# Varying a minibinder against a sulfurtransferase

Our target was a sulfurtransferase from Oceanospirillaceae.

Target sequence: MTSIKTIQCEDVPALLAQHDTLILDCRDLGDYRNGHMDGAMHSHDDLVEGLIRRGDKSRTMLIYCYSDHRSEHLTEFFTGFGFGSVYNLAGGYNRWQQQGQESGHG

Starting binder: QNFIERKDLDSFLKNLAKVNEKDFKEMKSMLEKEGLDTKELEKSYLKKKKEIEEMAKKPEVSLSSLMKLHNNIMDQIRADEREVKRLVEEAEAN

A model of the two together, with the target as the first chain:
């Protein structure tokens, strides 16, 4: 019943190889500004509304938060408006940092 | 005010109602296979159905109001799924 499309961090590079994947960060704005997935946009209300009204609903979306709850809700919400390829990032930004971190930059 | 266009609202609510109904039918089937009572699940389903119908009657709905309804409905569905799984596991452990 609750069939949310969830992707693991190790599978993200294959997903991003798709043309024009849209990445949404639904963490607090301050944390977004301190560091986020490369190319991610912050999912503030005006952006979400704009995507629903004018967005290309065939475009692949990847949504993440601190943990999965908020991103799961937002993933389901976009799916309800007809977005066909919406993915939730398992483990959120915290796991992404742990797996994607390379020494020397911070 | 960021009001949702009527056709988009109606389409979204129709889809949400389908999700609610499909979830209810699956959970009801799970309970029936174990010979378990379905009355509380039916009551929960009808409550959610009524909430969706009441939103559909509103002349104007903001994005934030629709997001609140959606998230609440999905949380209730997840809560019902957890309870049904608990009851089924209990019955199978007999």
């Amino acid at each position: 019943m609750t069939s949310i499309k969830t992707i693991q961090c190790e599978d993200v590079p294959a997903l991003l190889a798709q043309h024009d994947t849209l990445i949404l960060d639904c963490r607090d704005l301050g944390d977004y500004r301190n560091g986020h997935m490369d190319g991610a946009m912050h999912s503030h209300d005006d952006l979400v509304e704009g995507l629903i009204r004018r967005g290309d609903k065939s475009r692949t979306m990847l949504i993440y938060c601190y943990s999965d709850h908020r991103s799961e809700h937002l993933t389901e919400f976009f799916t309800g408006f007809g977005f066909g390829s919406v993915y939730n990032l398992a483990g959120g930004y915290n796991r992404w940092q742990q797996q994607g971190q390379e020494s020397g930059h911070g | 005010q960021n009001f949702i266009e009527r056709k988009d609202l109606d389409s979204f609510l129709k889809n949400l109602a389908k999700v609610n109904e499909k979830d209810f039918k699956e959970m009801k089937s799970m309970l029936e296979k174990e010979g378990l009572d379905t009355k509380e699940l039916e009551k929960s389903y009808l409550k959610k159905k009524k909430e969706i119908e009441e939103m559909a009657k509103k002349p104007e709905v903001s994005l934030s109001s629709l997001m609140k309804l959606h998230n609440n409905i999905m949380d209730q569905i997840r809560a019902d799924e957890r309870e049904v799984k608990r009851l089924v596991e209990e019955a199978e452990a007999n």

Every structure and binding outcome here came from computation, and none was measured.

## 1. N2H and F12H

We begin with the binder's loop residue N2, which grazed target D46 and E49, and F12 on helix 1, which lay against target F77, G80 and F81. With histidine at both, predicted binding was essentially unchanged, leaving the start as the incumbent, our running best. H2 hydrogen-bonded to those acids and H12 kept the old ring's neighbors, so extra contacts brought no net benefit.

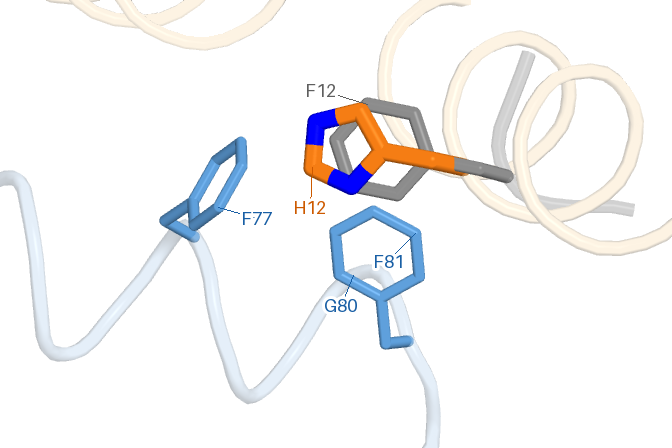
F12H, with the old side chain gray, the new one orange, and target F77, G80 and F81 blue. The close-ups each come from a single predicted structure, whose polar contacts are dashed; only those that persist from model to model count as bonds in the text.

## 2. D8Q and R78K

On helix 1, D8 brushed target F81; on helix 3, R78 formed a salt bridge with target E76. The variant was predicted to bind about as well as the incumbent, which stayed. The binder shifted, Q8 settled against F81, and K78 paired with target D28, perhaps trading one salt bridge for a comparable one.

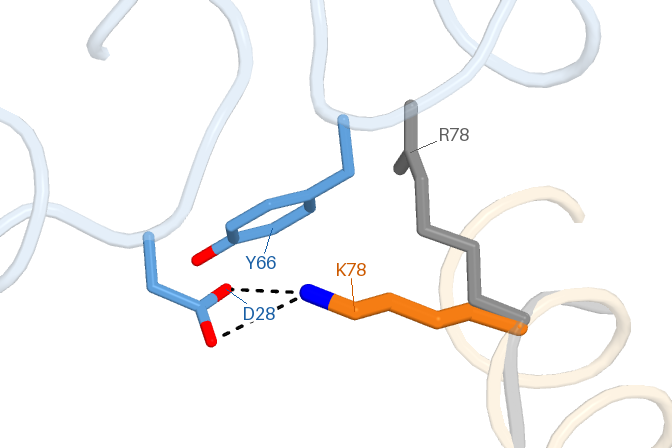
R78K near target D28 and Y66, with the old binder laid onto the new pose.

## 3. L63V and R78N

Both changes shortened helix 3 side chains: L63, resting on target E49 and F77, and R78, paired with target E76. The computed effect was neutral, and neither was kept. V63 additionally reached target V48, while N78 made no lasting contact, suggesting the salt bridge was dispensable in this setting.

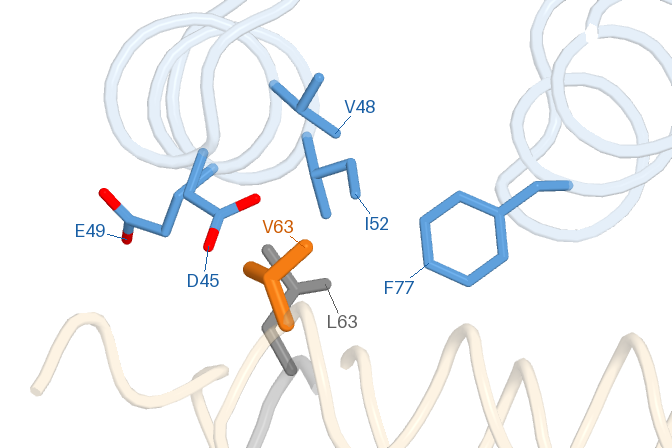
L63V among target D45, V48, E49, I52 and F77.

## 4. H70Q and N71Q

Midway along helix 3, H70 touched target E76 and F77, and N71 touched target H73. Predicted binding held level, and the incumbent remained. The glutamines preserved those contacts. Q70 added hydrogen bonds to the target backbone, possibly offset by binder D75 losing its bond to H73.

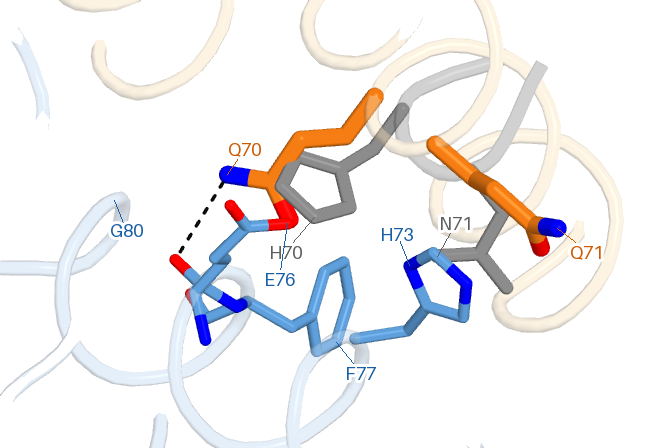
H70Q and N71Q beside target H73, E76, F77 and G80.

## 5. N2H and F3I

Back in the loop, N2 only skimmed target D46 and E49, as F3 did target R53. This pair produced a large predicted gain and became the incumbent. H2 nestled against target D45, D46 and E49, hydrogen-bonding to D46, while I3 remained marginal. A hydrogen-bond donor plausibly suited this acidic patch, but N2H had also appeared in the neutral first trial, so we cannot credit it alone.

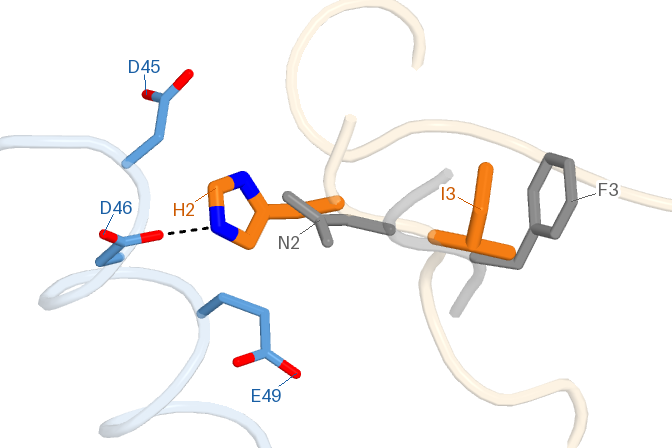
N2H and F3I with target D45, D46 and E49.

## 6. I3V and L63F

In the new incumbent, I3 grazed target R53, and L63 sat against target D45, V48 and F77. The variant was expected to be a much weaker binder and was dropped. V3 stayed peripheral, but F63 lay toward target E49, I52 and R53, and binder E5 lost its salt bridge to R53. The ring may have been too bulky for leucine's niche.

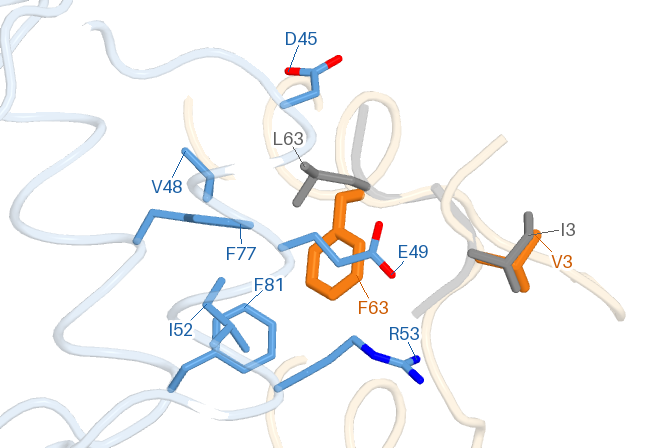
L63F and I3V around target D45, V48, E49, I52, R53 and F77.

## 7. E5Q and L63M

Loop residue E5 held that salt bridge to target R53, while L63 occupied its niche by target D45, V48 and F77. A large predicted loss ruled this pair out. Q5 had no stable partner, and M63 kept F77 but moved toward target E49 and I52. That displacement resembled phenylalanine's, hinting at a size limit, although the two changes were not separated.

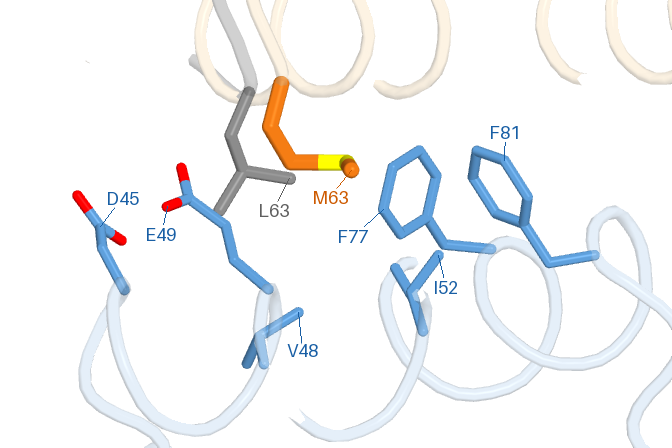
L63M amid target D45, V48, E49, I52 and F77.

## 8. M67Y and H70L

Now consider M67 and H70, helix 3 neighbors that both met target F77, with H70 also touching target E76. Replacing them was computed to be strongly unfavorable, so the incumbent stood. The binder docked differently, with Y67 hydrogen-bonded to the backbone of target S43 and L70 against target H73, L74 and F77. The original fit around F77 was probably disturbed.

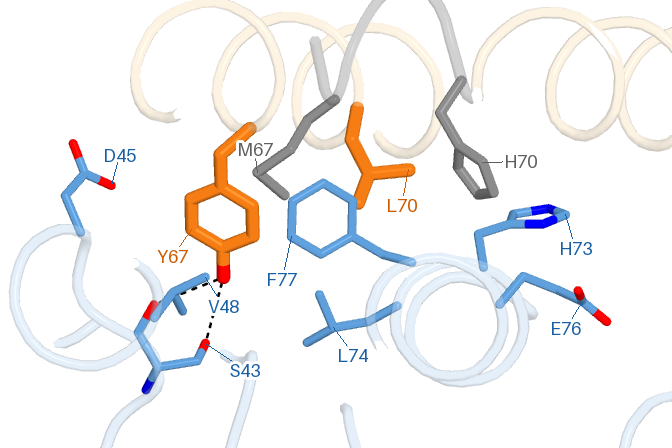
M67Y and H70L with target S43, D45, V48, H73, L74 and F77.

## 9. D8L and H70F

Binder D8 lightly touched target I52, R53 and F81, while H70 leaned on target E76 and F77. With both made hydrophobic, the design was predicted to bind far worse and was discarded. It could not be placed reliably. Position 70 may need polarity beside E76, which would fit the earlier glutamine and leucine results.

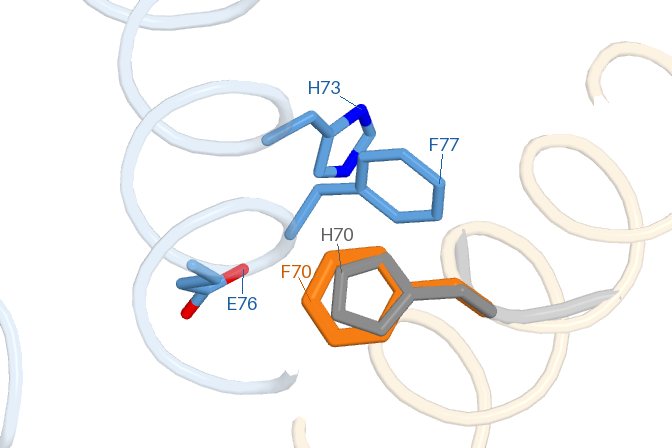
H70F laid onto the earlier design's pose, near target H73, E76 and F77.

## 10. E5Q and L66Y

E5 was paired with target R53, and L66 on helix 3 lay against target F77 and F81. The result was a steep predicted loss, and the incumbent survived. No trustworthy arrangement emerged. Tyrosine might have crowded the target's aromatic rings, though E5Q could have contributed.

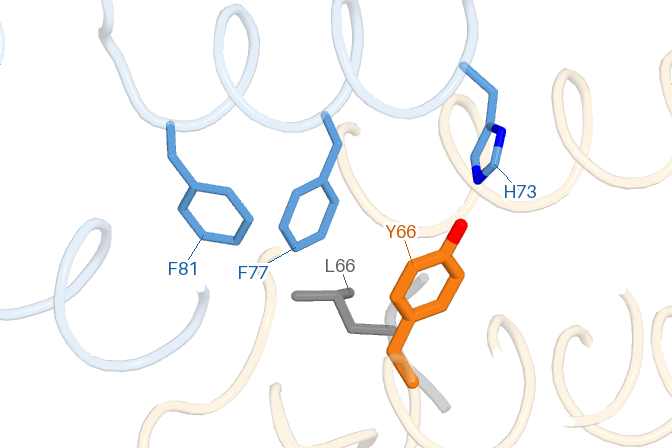
L66Y beside target H73, F77 and F81.

## 11. H2Y and N15Q

H2 occupied the target's acidic patch of D45, D46 and E49, and N15 on helix 1 just reached target G80. This variant was expected to be a far weaker binder and was set aside. Its placement was uncertain, so we can only suspect that tyrosine fitted the acids poorly or that glutamine was too long.

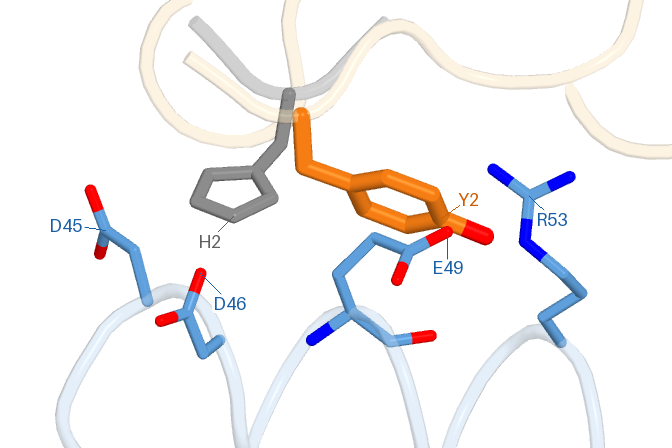
H2Y laid onto the earlier design's pose, near target D45, D46, E49 and R53.

## 12. D8N and R78A

Here two charges were removed: D8, at the edge of target I52, R53 and F81, and R78, bridged to target E76. The pair was computed to be highly unfavorable and went no further. There were no dependable contacts to explain why. Since trial 3 had tolerated losing the bridge, that loss alone was an unconvincing cause.

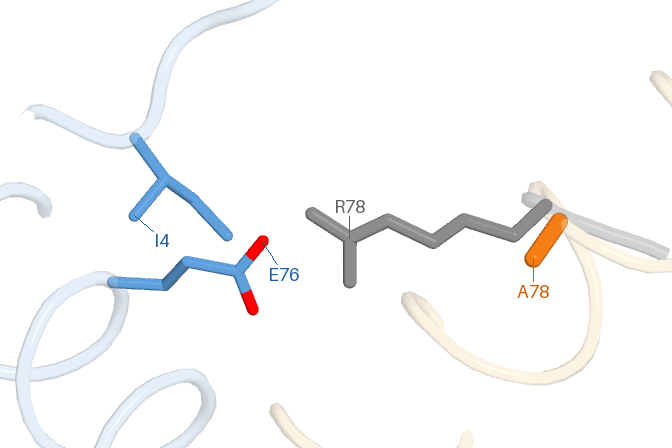
R78A laid onto the earlier design's pose, near target I4 and E76.

## 13. S11L and K68S

Neither S11 on helix 1 nor K68 on helix 3 consistently touched the target. The variant was predicted to bind better and took over as incumbent. L11 now met target F81, while S68 stayed clear. Binder D8 also closed onto target I52, and binder N15 hydrogen-bonded to the backbone of target G80. Hydrophobic cover for F81 seems the likeliest reason, though S11L was never tried alone.

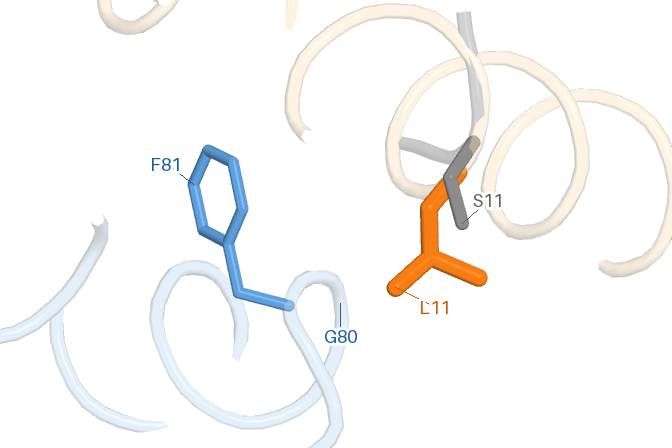
S11L next to target G80 and F81.

## 14. H2K and M74Y

H2 still hydrogen-bonded to target D46 in the acidic patch, and M74 on helix 3 now touched target T2. Predicted binding hardly moved, so the incumbent was retained. K2 formed a salt bridge with D46, and Y74 rested on target E76. Lysine apparently offered another way to complement the acids.

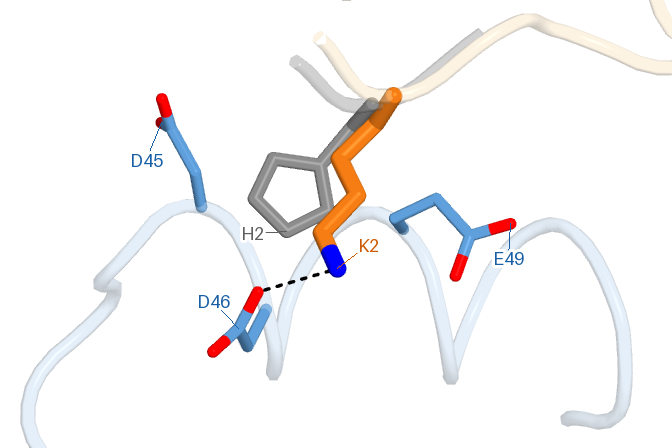
H2K facing target D45, D46 and E49.

## 15. E5Q and F12K

We return to E5, salt-bridged to target R53, and F12, lying across target F77, G80 and F81. Together the changes gave a predicted gain, and both were carried forward. Q5 still touched R53, K12 kept phenylalanine's neighbors, and binder H70 gained hydrogen bonds to the backbone of target H73 and F77. Lysine's hydrocarbon stem may have preserved the packing while letting H70 settle, but neither change was isolated.

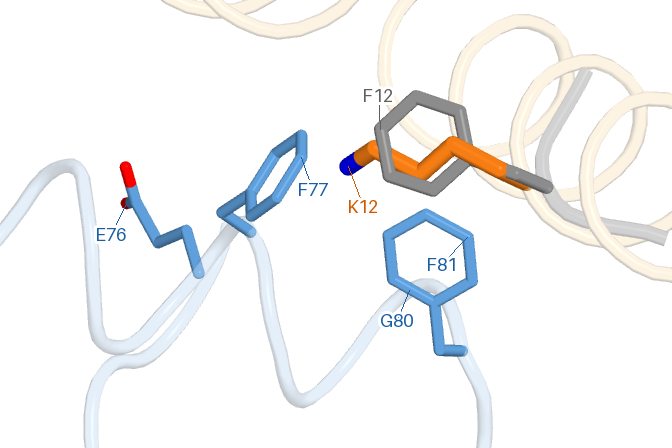
F12K alongside target E76, F77, G80 and F81.

## 16. D8S and L66V

By now D8 sat against target I52 and F81, and L66 against target F77 and F81. Shrinking both brought a large predicted loss, and the incumbent held. The complex could not be modelled with confidence; perhaps the smaller side chains left F81 poorly covered.

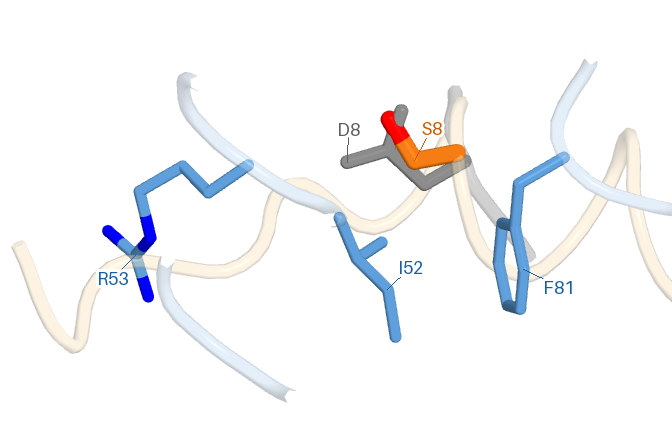
D8S laid onto the earlier design's pose, near target I52, R53 and F81.

## What the predictions favor

The best design came from trial 15 and carried N2H, F3I, E5Q, S11L, F12K and K68S. It was predicted to bind far better than the start, with a confidently modelled interface.

Final binder: QHIIQRKDLDLKLKNLAKVNEKDFKEMKSMLEKEGLDTKELEKSYLKKKKEIEEMAKKPEVSLSSLMSLHNNIMDQIRADEREVKRLVEEAEAN

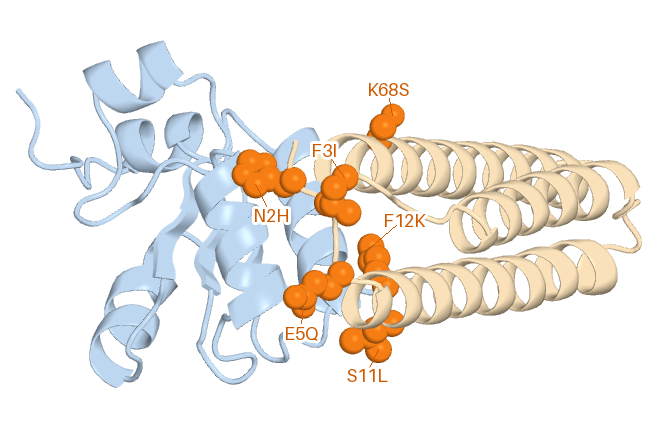
The final complex, with the target pale blue, the binder pale orange, and side chains that differ from the start as orange spheres.

So what does this target want? The predictions favor covering its F77 and F81 with aliphatic side chains: binder L11, L63, L66, M67 and the stem of K12. Around that core they favor polar partners, with histidine or lysine at binder position 2 facing the target's acids, and histidine or glutamine at 70 reaching its backbone. Binder N15 also bonded to the target's G80 backbone, binder N71 and D75 to target H73, and binder R78 to target E76. Salt bridges from binder positions 5 and 78 were each expendable in at least one setting.

Because changes came in pairs, the cautions are inferences. On the binder, the predictions favor keeping D8, and avoiding phenylalanine or methionine at 63, tyrosine or valine at 66, tyrosine at 2 or 67, and hydrophobic replacements at 70.